How does a small protein hold on to a surface where opposite charges, oily side chains and polar backbone groups lie side by side? Each needs a different partner, and the water it gives up has to be paid for. That is the problem posed by this site on a GIY-YIG nuclease family protein from Cyclobacteriaceae. All structures and binding effects described here are inferred by computation, and none has been observed in an experiment.

Target sequence: MKTFLYILHSQQLNRFYTGITTLEVEERLENHLAKKYSPLNYTQKANDWEVFFHLVCEDYSQARKIENHIKRMKSYKYIQNLKLYPDISIKLLKKYQSF

The binder is a nanobody, numbered sequentially along its chain rather than by an antibody scheme.

Starting design: EVQLVESGGGLVQAGGFLRLSCELRGSTFSRYDMAWFRQAPGKEREFVAGMYVIPLYAEFVKGRFTISRDNAKSTVYLQMSSLKPEDTAIYFCARIRRGAAFGSTEYVDYWGRGTQVTVSS

In the starting model, the binder's CDR2 loop rests against strand and helix residues of the target, CDR3 reaches the target's H54 and K83, and CDR1 offers an aspartate to that same lysine. Each variant is built from the best design so far and compared with it.

## Variant 1

True or false: G99->S with A101->T, both in CDR3, would boost the binder's predicted affinity.

Result: False; predicted affinity goes down. S99 keeps the glycine's backbone hydrogen bond with the target's H54 and adds contact with V51, F53 and H54, but the binder's R98 loses its own backbone bond to H54. T101 still touches the target's P86 while letting go of K83, and the binder's K62 approaches the like-charged target K77. Either substitution could be responsible.

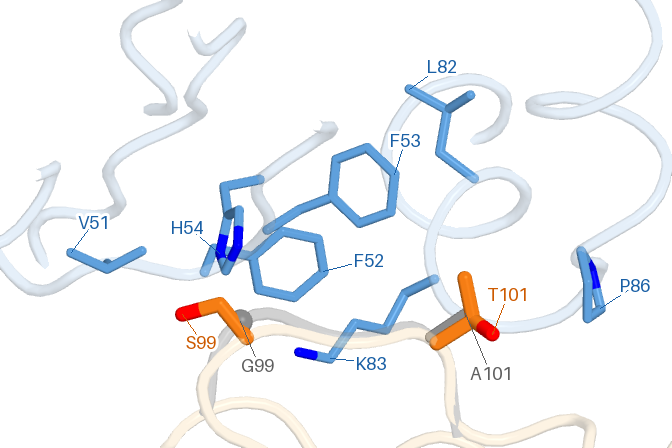
G99->S and A101->T near the target's V51, H54, K83 and P86, with old side chains gray, new ones orange and target residues blue. Here and below, any dashes link polar atoms that lie close in one sampled model; a bond that most other predictions lack is treated as absent in the text.

## Variant 2

Were the binder to carry G99->N and G103->A in CDR3, how would it fare against the best design so far?

Result: Likely far worse. N99 leans on the target's V51 and H54, but both it and the binder's R98 lose their backbone bonds to H54. The binder's A101 also slips off the target's K83. A103 gains a backbone bond with the target's L84, apparently too little to compensate.

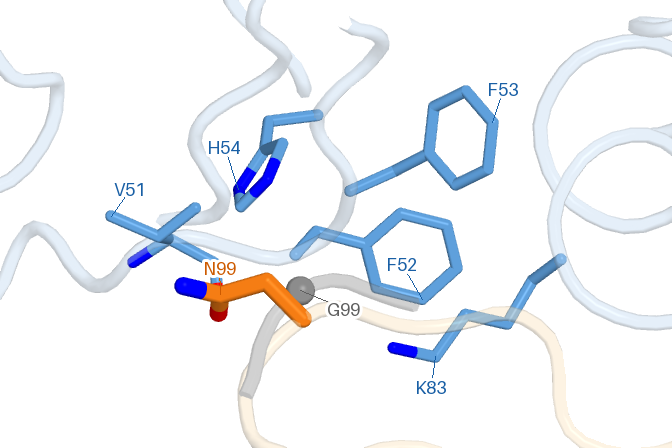
G99->N beside the target's V51, F53 and H54.

## Variant 3

What is E59->P in CDR2, together with G99->D, likely to do to binding?

Result: Likely diminish it. The binder's E59 has no lasting contact, and proline only grazes the target's Y85. D99 meets the target's V51 and H54, again at the cost of the H54 bonds from binder positions 98 and 99, while the binder's Y107 gains contact with P86. A side chain at 99 may keep the loop from lying close to this strand.

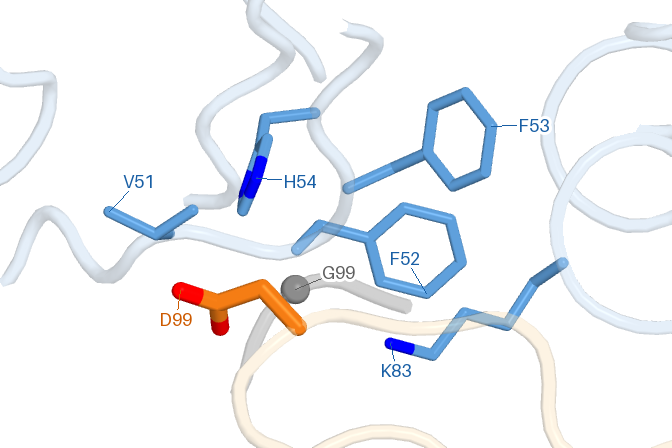
G99->D beside the target's V51, F53 and H54.

## Variant 4

What happens to binding with I54->V in CDR2 and G99->P?

Result: It likely falls sharply. No reliable binding arrangement emerges, so the new contacts are unknown. Valine shortens a side chain that sits against the target's H9, F16 and F52, and proline lacks the backbone NH that glycine can offer the target's H54. Both are plausible causes.

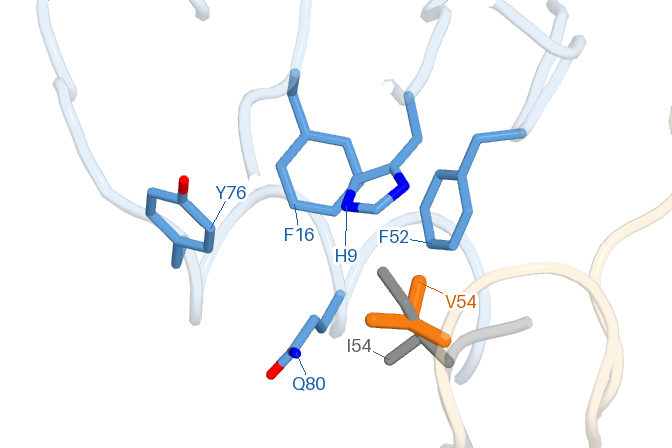
I54->V near the target's H9, F16 and F52.

## Variant 5

Does D33->W in CDR1, combined with F102->E in CDR3, favour binding or disfavour it?

Result: It is predicted to disfavour binding strongly, and the binder's placement becomes uncertain. Both original residues engage the target's K83: D33 through a salt bridge, F102 through packing and a backbone bond. Tryptophan removes the charge partner, and glutamate, though negative, is probably a poor replacement for a hydrophobic ring.

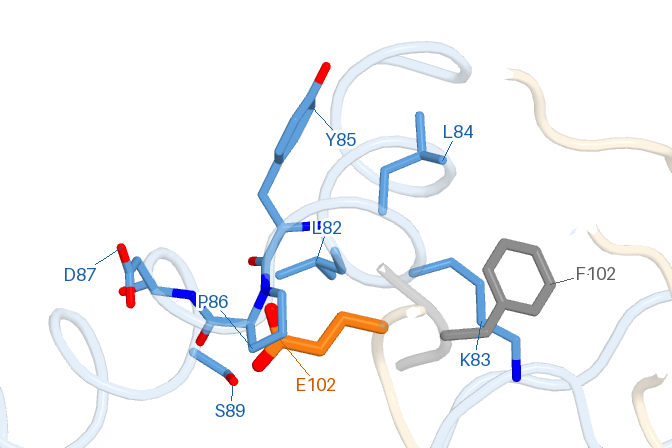
F102->E overlaid on the earlier design's pose, near the target's K83, L84 and P86.

## Variant 6

Should Y52->K in CDR2 with A101->V be considered a downgrade from the best design so far?

Result: No, it is a predicted upgrade, and both substitutions are carried forward. Where tyrosine rests against the target's E50, lysine forms a salt bridge with it and a hydrogen bond to the backbone of V51. V101 keeps alanine's contacts with the target's K83 and P86, offering more hydrophobic surface, and the binder's G103 gains a backbone bond with L84.

The gain comes even though the binder's I54 loses the target's F52 and the binder's R98 loses its H54 bond. Neither substitution can take sole credit.

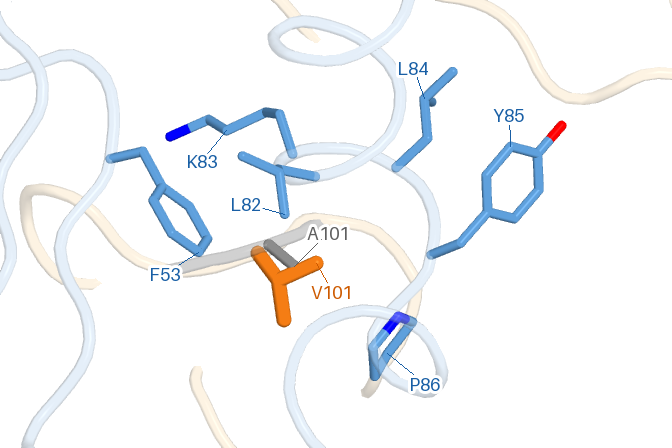
A101->V near the target's F53, K83 and P86.

## Variant 7

True or false: L56->S in CDR2 with V101->I would raise predicted affinity.

Result: False; predicted affinity drops steeply, and no dependable complex is modelled. The binder's L56 covers the target's Q80, K83 and L84, a job for which serine is probably too small and polar. Isoleucine might also crowd the space beside the target's K83 and P86.

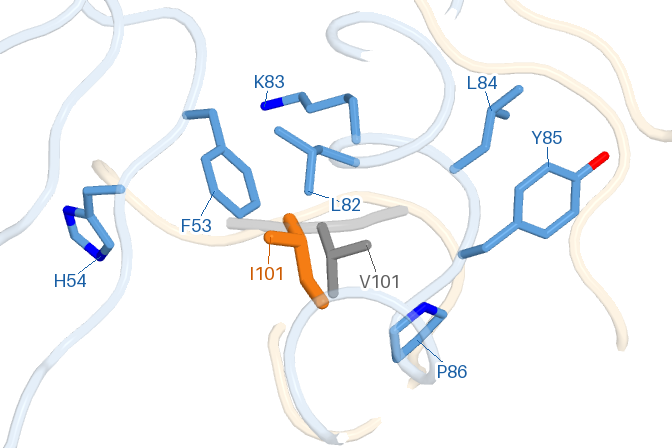
V101->I overlaid on the earlier design's pose, near the target's F53, K83 and P86.

## Variant 8

Were the binder to carry V101->A and F102->M, how would it compare with the best design so far?

Result: Likely much worse. A101 still touches the target's K83 and P86, and M102 keeps the packing and backbone bond with K83, so the contacts do not explain the drop. Lost bulk at 101 and added flexibility at 102 are possibilities.

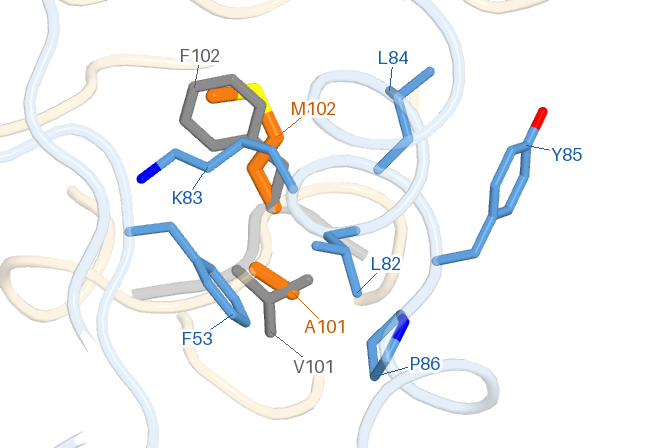
V101->A and F102->M near the target's K83, L84 and P86.

## Variant 9

What is F102->L alone likely to do to binding?

Result: Likely next to nothing, and F102 stays in place. Leucine makes the same backbone bond with the target's K83 and lies against it as phenylalanine does. An aromatic ring seems unnecessary here.

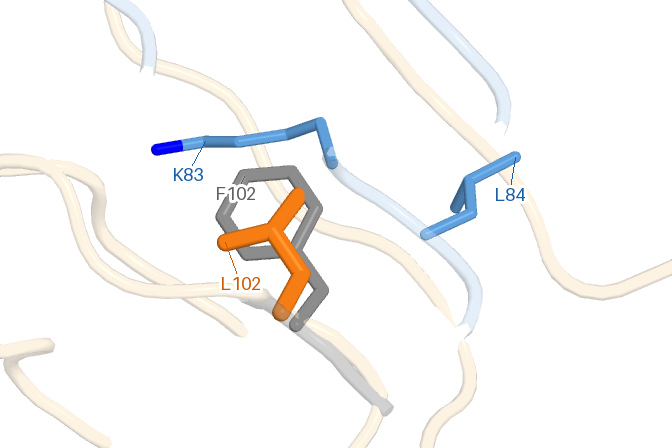
F102->L beside the target's K83 and L84.

## Variant 10

What happens to binding in the G103->K variant?

Result: It likely goes up, and K103 joins the best design so far. The backbone bond with the target's L84 remains, while the new side chain settles against L84 and Y85. The binder's F102 now reaches L84 too. This single substitution forms no salt bridge, so the benefit probably comes from lysine's long hydrocarbon stem covering nonpolar surface.

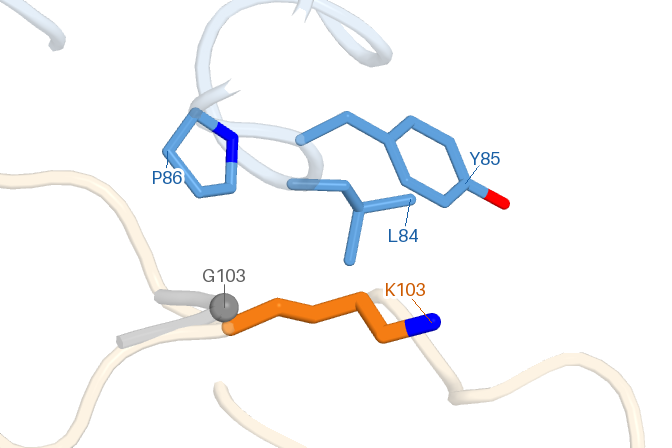
G103->K beside the target's L84, Y85 and P86.

## Variant 11

Does K52->H with F102->L favour binding or disfavour it?

Result: The prediction is that it favours binding, and both substitutions are kept. The binder's H52 simply rests against the target's E50, giving up lysine's salt bridge and its bond to V51, while the binder's R98 gains contact with V51. L102 holds the target's K83 but no longer touches L84.

Leucine's neutrality in variant 9 hints that histidine drives the gain, although that comparison lacks K103. A salt bridge from position 52 appears dispensable.

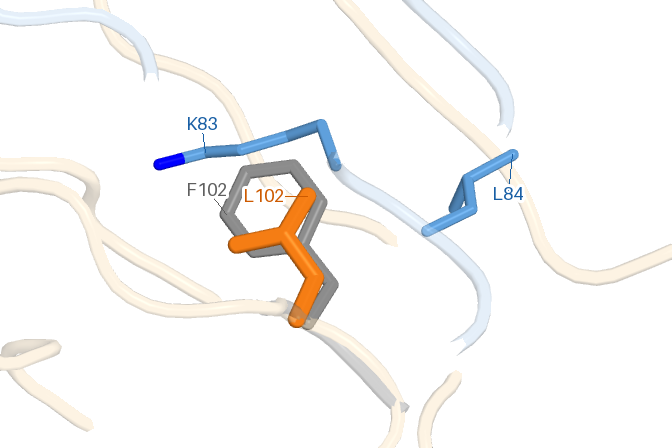
F102->L next to the target's K83 and L84.

## Variant 12

Should Y57->M in CDR2 be considered a downgrade?

Result: No, it is predicted to be essentially a lateral move, and Y57 is retained. Tyrosine only brushes the target's L84, and methionine makes no lasting contact, so there seems to be little to lose.

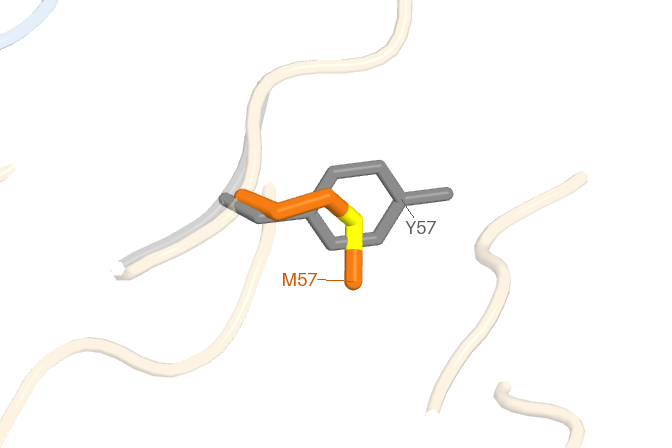
Y57->M, with no target residue near enough to be drawn.

## Variant 13

True or false: G99->D with S104->D in CDR3 would strengthen predicted binding.

Result: False; predicted binding weakens greatly. D99 keeps the backbone bond with the target's H54 and touches V51, F53 and H54, while D104 contacts P86 more fully than serine does. The binder's H52 gains a hydrogen bond to the target's E50, and its I54 regains F52.

However, the binder's R98 loses its E50 salt bridge and V51 contact, and the binder's V53 leaves the target's H9. Pressing charged groups against nonpolar surface may also be costly. New contacts do not guarantee an improvement.

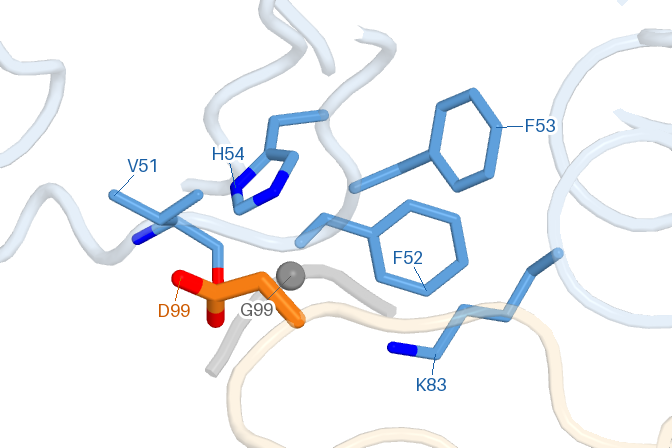
G99->D next to the target's V51, F53 and H54.

## Variant 14

Were the binder to carry I54->N and G99->N, how would it fare?

Result: Likely far worse than the best design so far, with no trustworthy placement on the target. Asparagine brings a polar amide where isoleucine meets the target's H9 and F16. The glycine at 99 is replaced as well, so the blame cannot be divided.

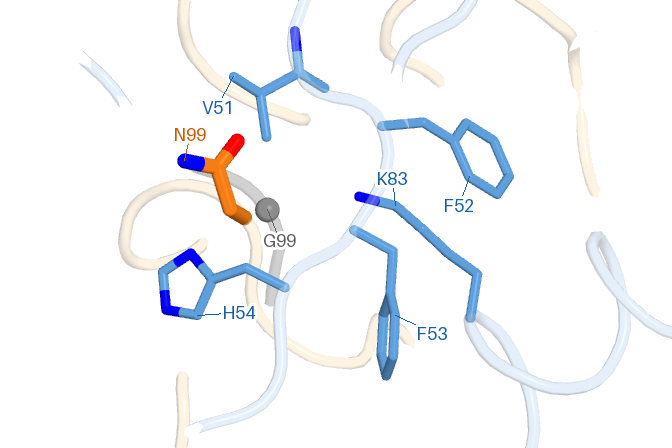
G99->N next to the target's V51, F53 and H54.

## Variant 15

What is R31->K in CDR1 likely to do to binding?

Result: Likely very little, and R31 remains. Arginine only skims the target's E50, and lysine finds no consistent partner. The swap preserves the charge at what appears to be the edge of the interface.

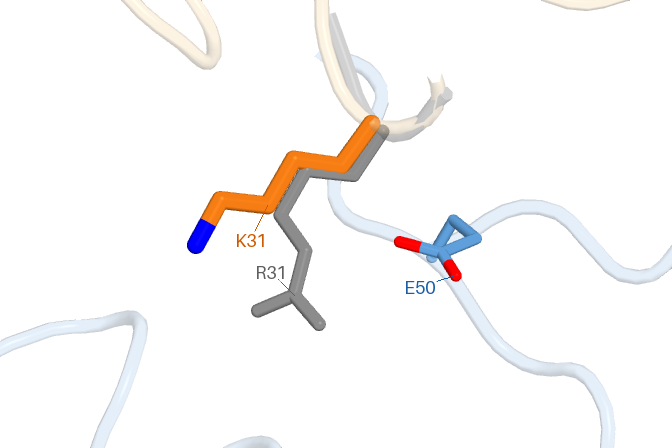
R31->K near the target's E50.

## Variant 16

What happens to binding with D33->Y and I54->M?

Result: It likely goes down a long way, and the modelled position is unreliable. Tyrosine cannot reproduce the salt bridge with the target's K83. Methionine is hydrophobic, but may fit the target's H9 and F16 less well than branched isoleucine. Either change could account for the loss.

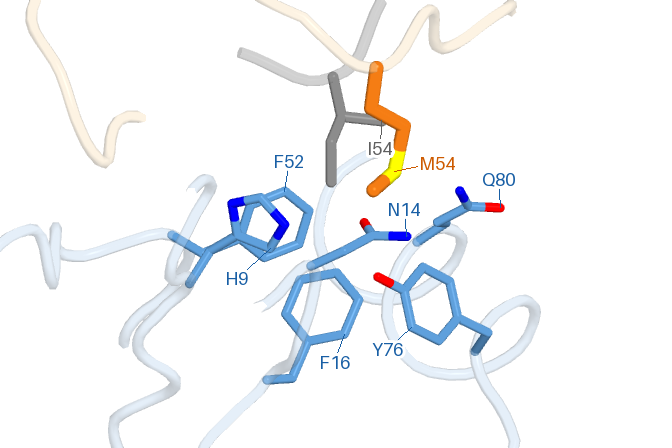
I54->M near the target's H9, F16 and F52.

## Variant 17

Does R98->K with K103->G, both in CDR3, favour binding or disfavour it?

Result: It is expected to disfavour binding. Arginine touches the target's E26 and V51, pairs with E50 and makes a backbone bond to H54, whereas K98 has only a salt bridge with E26. G103 keeps the backbone bond with the target's L84 but loses the side-chain contact with L84 and Y85. Since this undoes the gain of variant 10, the cost of R98->K itself is uncertain.

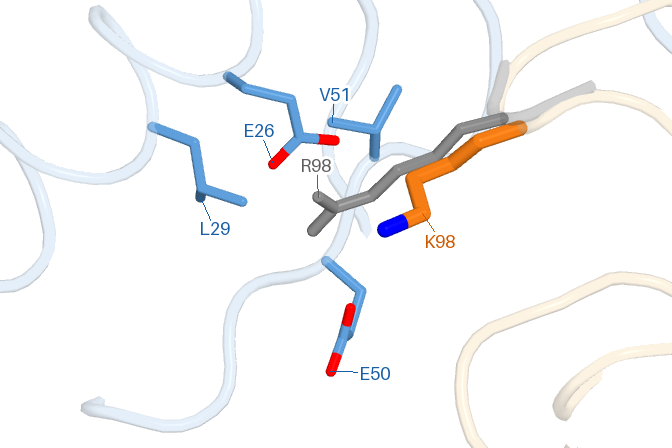
R98->K near the target's E26, E50 and V51.

## The resulting design

The best design overall is variant 11, which differs from the start by Y52->H, A101->V, F102->L and G103->K. It is predicted to bind far better than the starting design, and its interface is modelled with confidence.

Final sequence: EVQLVESGGGLVQAGGFLRLSCELRGSTFSRYDMAWFRQAPGKEREFVAGMHVIPLYAEFVKGRFTISRDNAKSTVYLQMSSLKPEDTAIYFCARIRRGAVLKSTEYVDYWGRGTQVTVSS

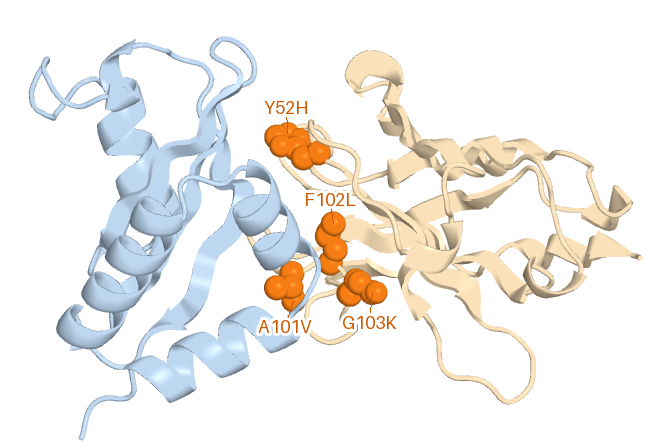
The whole final complex, with the target pale blue, the binder pale orange and side chains that differ from the start as orange spheres.

## What this target wants

The predictions favour a binder that surrounds the target's K83 and L84. The binder's D33 supplies a negative charge for K83, while L56 and framework F47 cover nearby hydrophobic surface. In CDR3, A100, L102 and K103 make backbone hydrogen bonds to K83 or L84. Compact valine suits position 101, against the target's F53, K83 and P86, and leucine or phenylalanine suits 102. The clearest single gain is a long side chain, lysine, at 103, lying along the target's L84 and Y85.

Along the target's strands, the favoured binder has glycine at 99 for the backbone bond with H54, arginine at 98 and histidine at 52 facing E50, and branched hydrophobic residues at 53 and 54 against H9 and its neighbours. Binder positions 31 and 57 tolerate the swaps tried.

The predictions argue against giving position 99 a side chain, replacing D33 with an aromatic residue, altering I54 or making L56 small and polar. Each of these changes comes paired with another substitution, so the warnings are inferences, strongest for the repeated losses at 99.